A minibinder against a DUF91 domain-containing protein

The starting design was a 94-residue minibinder that rested its second and third helices against strands and loops of its target, a DUF91 domain-containing protein from Chloroflexota. All structures and shifts in binding described here were computed, not measured.

Target: MAAALPLLPRGLAYGVPRVSAPRKTDRVTSDQERQQRDRQHRERQRRGRAGEEIAAAALERSGWSILVRNHRLAGLEIDLLARDPSWRLVAVEVRRRPSVGAATPLQLLGARKVAALRRQREALPALERIDLLLVLGPDGGERLRLIRGIT

Starting design: MTPAQKKLVAETNKHIAKFTKEIKQNAKILKKLEKSGKMPEDKLSSLRQILLLAQITLKDLKKANSQVQPAEINADFVKQVTLLIQPFLKIAFG

This is the structural model for those sequences.
Amino acid sequence: MAAALPLLPRGLAYGVPRVSAPRKTDRVTSDQERQQRDRQHRERQRRGRAGEEIAAAALERSGWSILVRNHRLAGLEIDLLARDPSWRLVAVEVRRRPSVGAATPLQLLGARKVAALRRQREALPALERIDLLLVLGPDGGERLRLIRGIT
Amino acid sequence: MTPAQKKLVAETNKHIAKFTKEIKQNAKILKKLEKSGKMPEDKLSSLRQILLLAQITLKDLKKANSQVQPAEINADFVKQVTLLIQPFLKIAFG
């Protein structure tokens, strides 16, 4: 998509996902398992960085100004710290997902992360709000969804 | 520019001057704490980031003031810089 990324409505509603136990059908060597875990870790780190770059670029096209990336305050990490088009200071948590599965910020982030974000909000009184920005879909076909004011 | 706009710009310039001085003083404090070698790194990181955000926000306030933005924009930035500077000494010495 070459045009500015539109802001998306807040509040996705989905049911609780079901978890299936994985099958254990094959023997795999310890070296192969370690190499696979290492590759998966490196790939997740690369996709995370790419997701944040895509998010930052989309926000800028939508009239935001990115002030700080990977900001730490009081030991807590913030993916992006920005000004929205109304000049408000906003922290943006970025999550890369293949699709929208969970409906709520709690389901997308987990209780521990939501609590950490609330502490960040309290530690930085200048902060107007915290938003969640979802980067959805495969590489090159990303769609963005902004959920405003998750805390 | 109207008389009301001129008054707003002048009032905002007084805040800018005060913030500039406070940020400069806090930068000197941070430099001394860094040289001492006795401050925990997580506190130093917090002080650096607070000072950086205050500097960025002051720059935005200066820009808004130079563009004669609506008074609420200036007031919001003044509030933001105030709230960013306020905890510095407590973190540094608390």

On helix 2, Ser46 hydrogen-bonded to the backbone of target Ala74, Gln49 engaged target His71 and Arg72, and Leu53 lay against target Leu81. Binder Thr57, Asp60 and Gln80 converged on target Arg83. On helix 3, Asp76 paired with target Arg88, Phe77 leaned on target Arg83 and Trp87, and Leu83 and Leu84 met the loop around target Ala126. This design was the first template, meaning the best design so far, from which each candidate was made and against which it was judged.

The change p.Phe77Tyr decreased predicted affinity. Phenylalanine had rested against target Arg83 and Trp87, where an added hydroxyl may be hard to accommodate, but the candidate could not be placed reliably.

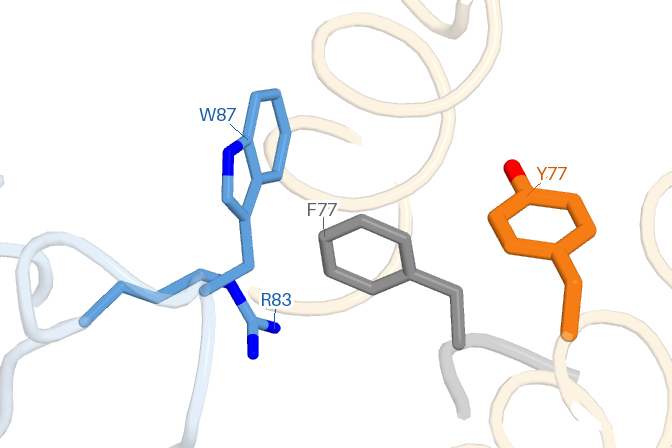
p.Phe77Tyr is overlaid on the template pose, with the old side chain gray, the new one orange, and target Arg83 and Trp87 blue. Only one of the repeated predictions is pictured each time, with dashes for its possible hydrogen bonds; the text goes by what most predictions agree on, which may be fewer bonds.

With p.Asp60Trp, a weaker binder was expected. A bulky, neutral indole cannot reproduce the salt bridge to target Arg83, a plausible cause, although the new binding geometry was uncertain.

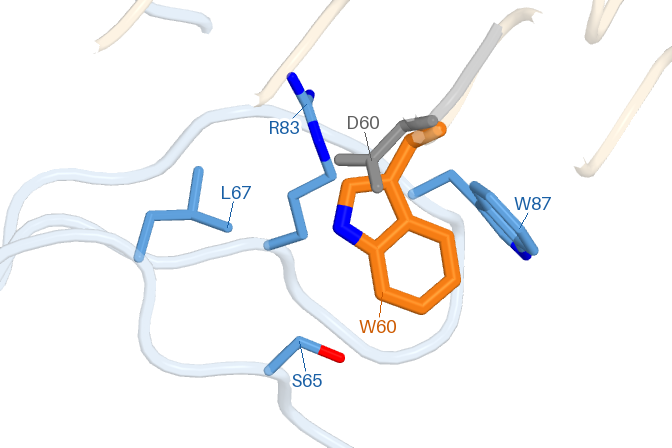
p.Asp60Trp is overlaid on the template pose near target Leu67, Arg83 and Trp87.

Combining p.Ala64Ile, p.Gln80Ile and p.Leu84Ile sharply decreased predicted affinity. Binder Ala64 had lacked a steady partner, Gln80 had hydrogen-bonded to target Arg83, and Leu84 had touched target Ala126. No dependable pose emerged, and the lost amide was only one possible cause.

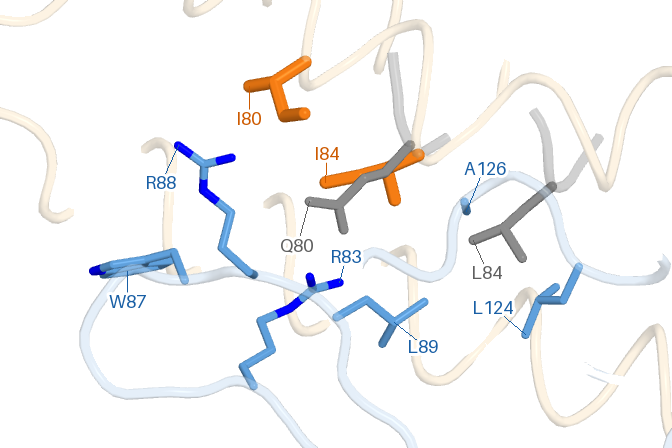
p.Gln80Ile and p.Leu84Ile are superimposed near target Arg83 and Ala126.

The set p.Asp60Val, p.Gln67Phe and p.Gln80Tyr was expected to reduce affinity greatly. Binder Gln67 had made no lasting contact, so suspicion fell on replacing the carboxylate and amide that held target Arg83. The new arrangement was unresolved.

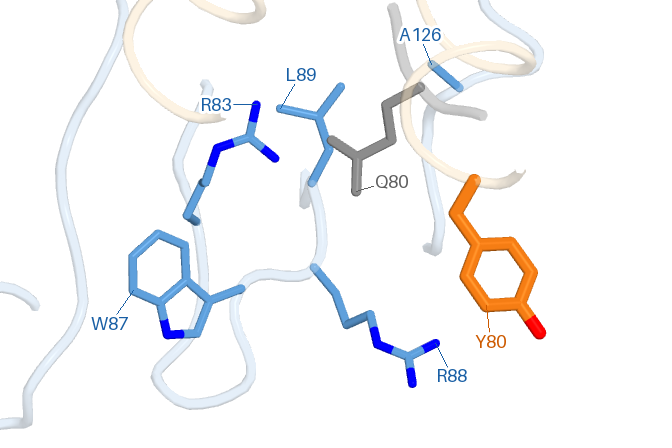
p.Gln80Tyr is overlaid beside target Arg83 and Trp87.

Predicted affinity decreased with p.Leu53Ile, p.Thr57Phe and p.Gln67Glu, all on helix 2. Leucine's fit against target Leu81 may have suffered, and phenylalanine could not supply threonine's hydrogen bond to target Arg83. The candidate had no trustworthy pose, and the effects could not be separated.

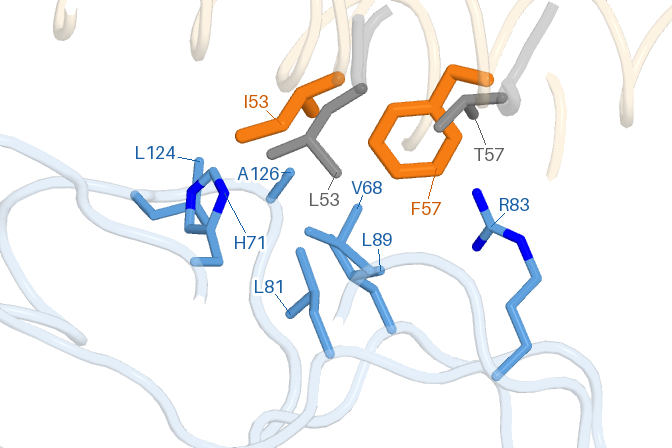
p.Leu53Ile and p.Thr57Phe are superimposed near target Leu81 and Arg83.

The combination p.Ser46Asp, p.Leu52Met and p.Phe77Val greatly increased predicted affinity. Aspartate kept serine's hydrogen bond to the backbone of target Ala74 and added contact with target Leu73. Methionine reached target Val68, where leucine had found no steady partner. Valine stayed against target Trp87 but no longer touched target Arg83. Elsewhere, binder Leu53 gained contact with target Leu124, and binder Asp60 and Lys63 with target Trp87.

A carboxylate is a good acceptor for backbone amides, and the smaller valine may have let helix 2 settle against the tryptophan, but no single change could be credited. All three were carried forward in the new template.

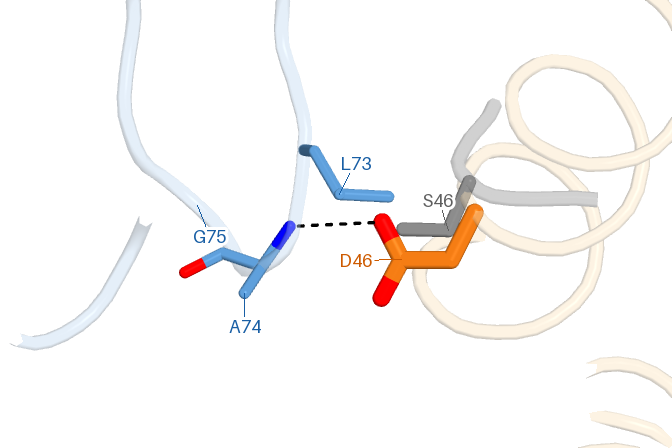
p.Ser46Asp is shown beside target Leu73, Ala74 and Gly75.

A candidate bearing p.Ile56Asp, p.Gln67Tyr and p.Gln80Phe was expected to be a much weaker binder. Binder Ile56 had covered target Leu67, Gln67 had grazed target Trp87, and Gln80 had hydrogen-bonded to target Arg83 and the Trp87 backbone. The pose was uncertain, but both a charge beside leucine and the loss of those bonds could be costly.

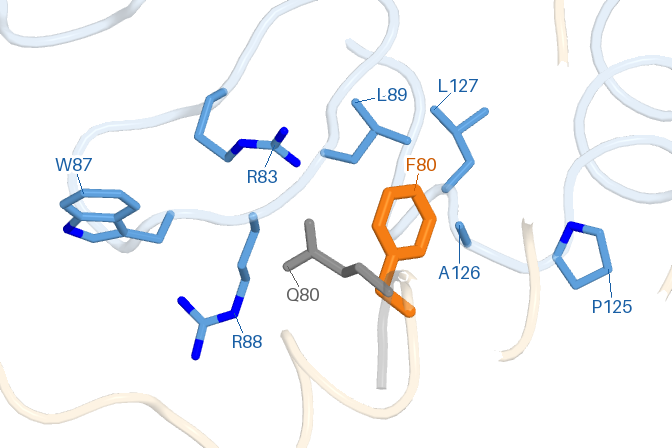
p.Gln80Phe is overlaid near target Arg83, Trp87 and Leu89.

Together, p.Gln49Phe, p.Ile56Leu and p.Leu84Ile left predicted affinity about the same. Phenylalanine traded a hydrogen bond to target His71 for packing across target Val68, His71, Leu73 and Leu81, while the other new side chains kept their partners, target Leu67 and Ala126. Binder Leu53 gained target Leu89, but binder Asp46 and Ile50 lost their hold around target Leu73 and Ala74. Gains and losses may have cancelled, and the template stayed.

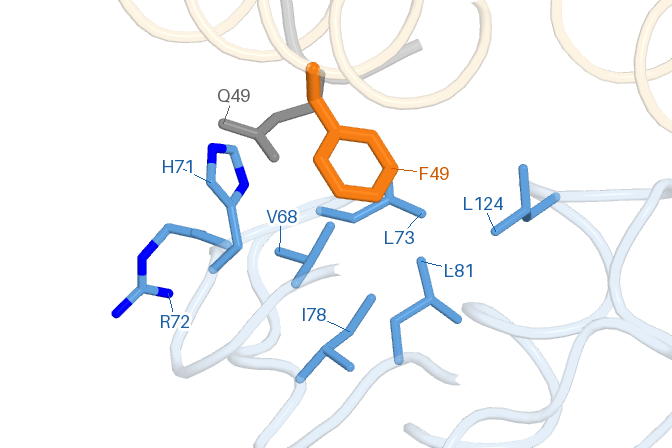
p.Gln49Phe is shown among target Val68, His71, Leu73 and Leu81.

The change p.Pro87Thr, on helix 3, was expected to enhance affinity. Proline had made no steady contact, and threonine only brushed target Ala123 and Pro125. Such light contact hardly explained the result; restoring a backbone amide hydrogen may instead have steadied the helix. This candidate became the template.

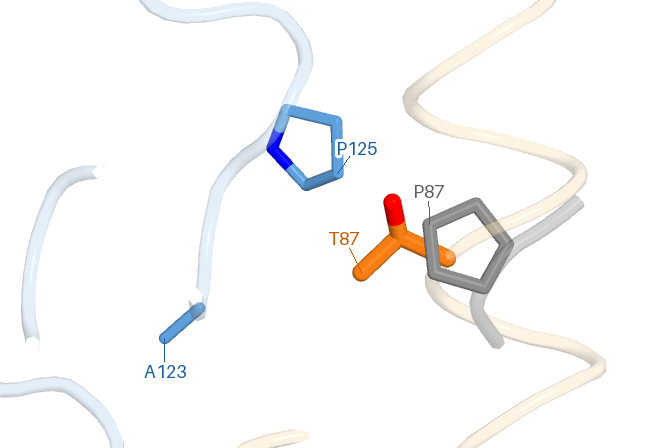
p.Pro87Thr is shown near target Ala123 and Pro125.

Alone, p.Ile56Leu made little difference to predicted affinity and was not kept. Both isomers lay against target Leu67, suggesting that this hydrophobic contact tolerated either branching pattern.

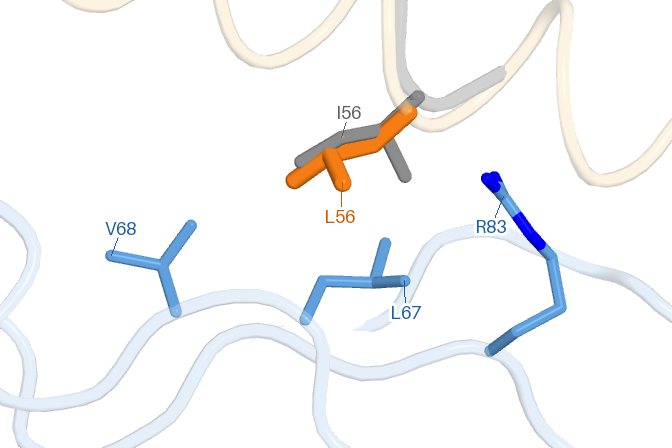
p.Ile56Leu is shown with target Leu67, Val68 and Arg83.

Predicted affinity held roughly steady with p.Met52Leu, and the template kept methionine. Leucine only skimmed target Val68, so methionine's fuller contact apparently contributed little.

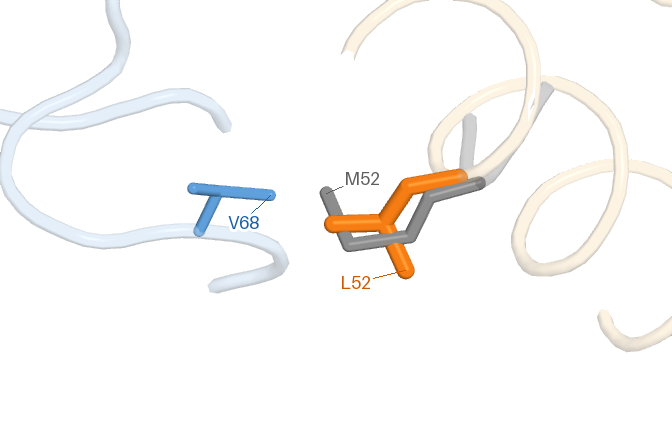
p.Met52Leu is shown beside target Val68.

With p.Ile73Asn, p.Val77Tyr and p.Gln80Ile, predicted affinity decreased steeply. On helix 3, Ile73 and Val77 had offered nonpolar surfaces to target Trp87, while Gln80 had bonded to its backbone and to target Arg83. Reversing this pattern of polarity probably spoiled the fit, though no reliable model showed how.

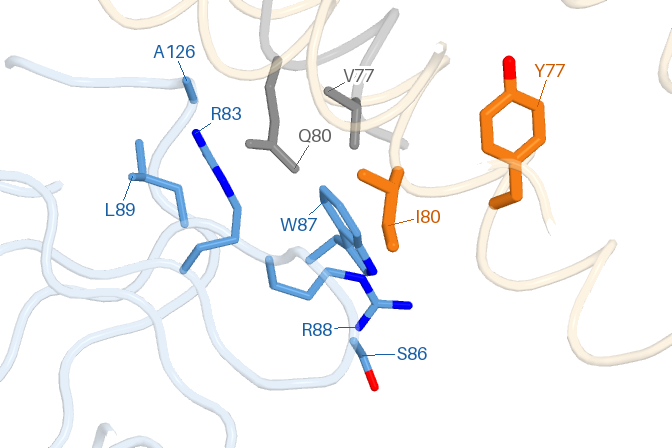
p.Gln80Ile and p.Val77Tyr are superimposed near target Arg83 and Trp87.

The changes p.Leu53Phe, p.Ile73Val and p.Asp76Asn were expected to give a weaker binder. Phenylalanine kept target Leu81 but exchanged target Leu124 for Val68 and His71. Valine retained target Trp87 but lost Ser86. Asparagine bonded to the target Ser86 backbone and touched target Arg88 without the former salt bridge.

New contacts appeared, including a salt bridge from binder Glu72 to target Arg88, yet binder Met52, Ile56 and Thr57 lost packing. The larger ring may have displaced helix 2, although its effect was not isolated.

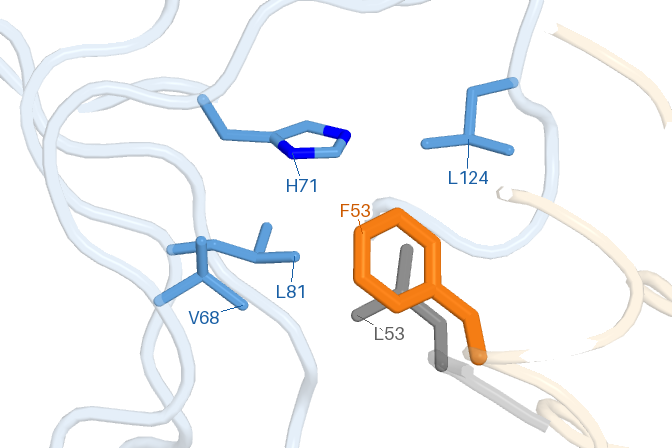
p.Leu53Phe is shown among target Val68, His71, Leu81 and Leu124.

On its own, p.Gln80Ala caused a large decrease in predicted affinity. Truncation removed the amide that had bridged target Arg83 and the Trp87 backbone, and no convincing pose remained. Since alanine adds no bulk and suits helices, the lost interactions were the likeliest cause.

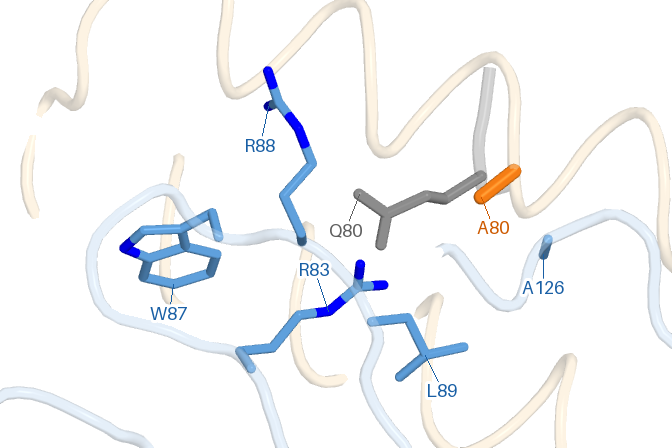
p.Gln80Ala is shown with target Arg83, Trp87 and Leu89.

A candidate with p.Met52Lys, p.Asp76Glu and p.Val81Met was expected to bind about as well as the template, which was retained. Lysine made only glancing contact with target Val68, and binder position 81 still had no steady partner. Glutamate preserved the salt bridge to target Arg88 and added packing there, perhaps offset by its approach to the like-charged target Glu128.

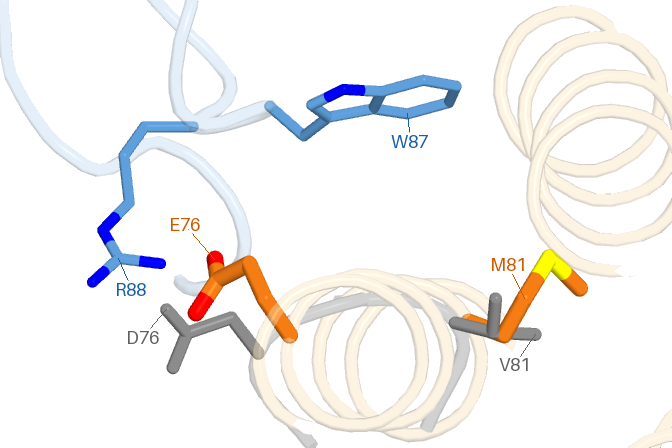
p.Asp76Glu and p.Val81Met are shown with target Trp87 and Arg88.

The change p.Asp46Leu was expected to reduce affinity markedly. Aspartate had held target Leu73 and the Ala74 backbone, whereas leucine merely grazed target Ala123 and Leu124. Binder Ile50 lost target Leu73 and binder Thr57 lost target Arg83, although helix 3 gained contact with target Pro125 and Ala126. Without a hydrogen-bonding side chain here, the binder seemed to shift.

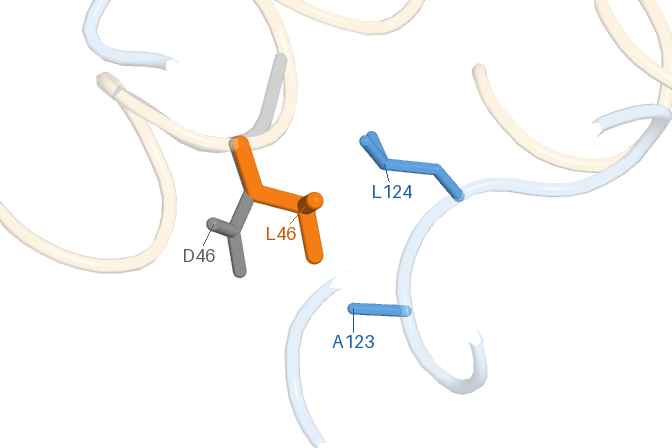
p.Asp46Leu is shown near target Ala123 and Leu124, with the old binder laid onto the new pose.

Predicted affinity decreased greatly with p.Gln80Asp. Although aspartate might attract target Arg83, it is shorter than glutamine and cannot donate a hydrogen bond, so it probably could not also bridge to the target Trp87 backbone. Its placement remained uncertain.

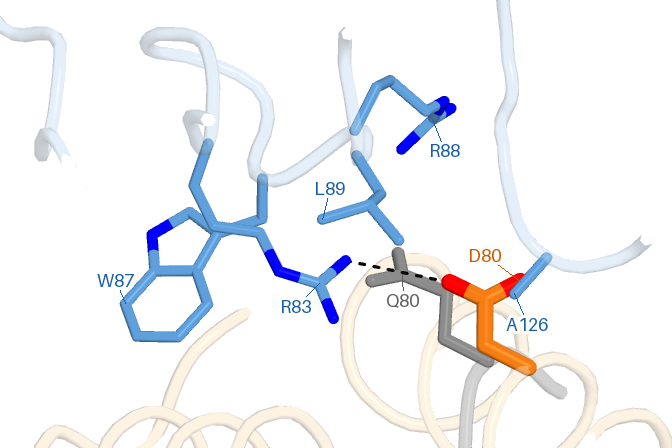
p.Gln80Asp is shown near target Arg83 and Trp87.

Introducing p.Asp46Met, p.Asp60Asn and p.Ile73Leu was expected to yield a far weaker binder. The original residues had provided the bond to target Ala74, the salt bridge to target Arg83 and packing against target Ser86 and Trp87, respectively. No secure pose was found, and any of these disturbances could have contributed.

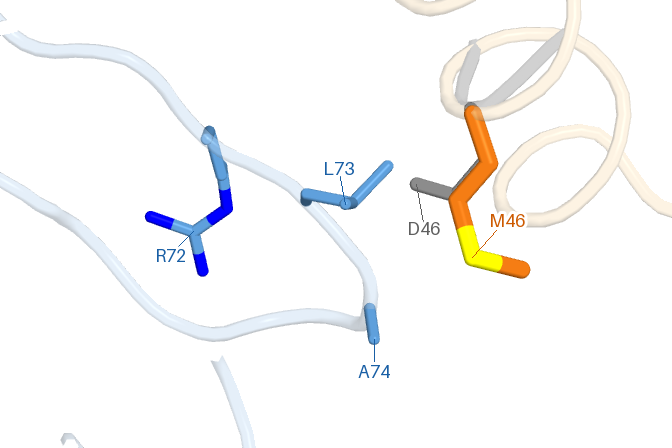
p.Asp46Met is overlaid beside target Arg72, Leu73 and Ala74.

The best design overall carried p.Ser46Asp, p.Leu52Met, p.Phe77Val and p.Pro87Thr. Its interface was modelled with confidence, and it was expected to be a much stronger binder than the start.

Final design: MTPAQKKLVAETNKHIAKFTKEIKQNAKILKKLEKSGKMPEDKLSDLRQILMLAQITLKDLKKANSQVQPAEINADVVKQVTLLIQTFLKIAFG

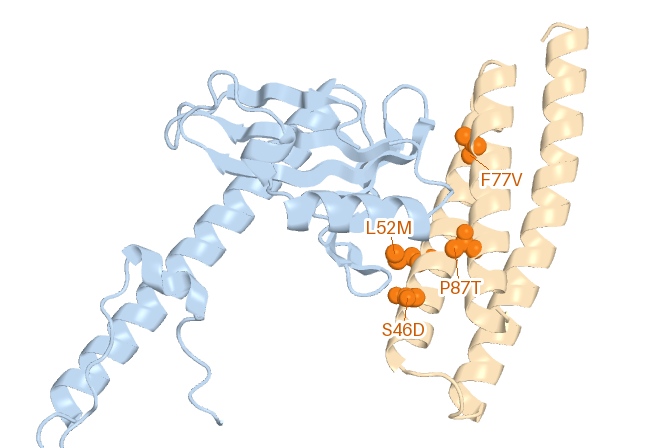
The final complex is shown with the target pale blue, the binder pale orange and the side chains that differ from the start as orange spheres.

The predictions favored a polar core of binder Thr57, Asp60 and Gln80 around target Arg83, with every candidate that replaced Gln80 faring far worse. They also favored a short hydrogen-bonding residue, here Asp46, at the target Ala74 backbone. Aliphatic side chains completed the fit: binder Ile73 and Val77 against target Trp87, Leu53 against target Leu81 and Leu124, and Leu83 and Leu84 against target Ala126. Threonine was preferred to proline at binder position 87.

The binder had latitude at position 52, and accepted isoleucine or leucine at 56 and either acid at 76, opposite target Arg88. The predictions argued against tyrosine at 77, tryptophan at 60, a hydrophobic residue at 46 and, most consistently, giving up glutamine at 80.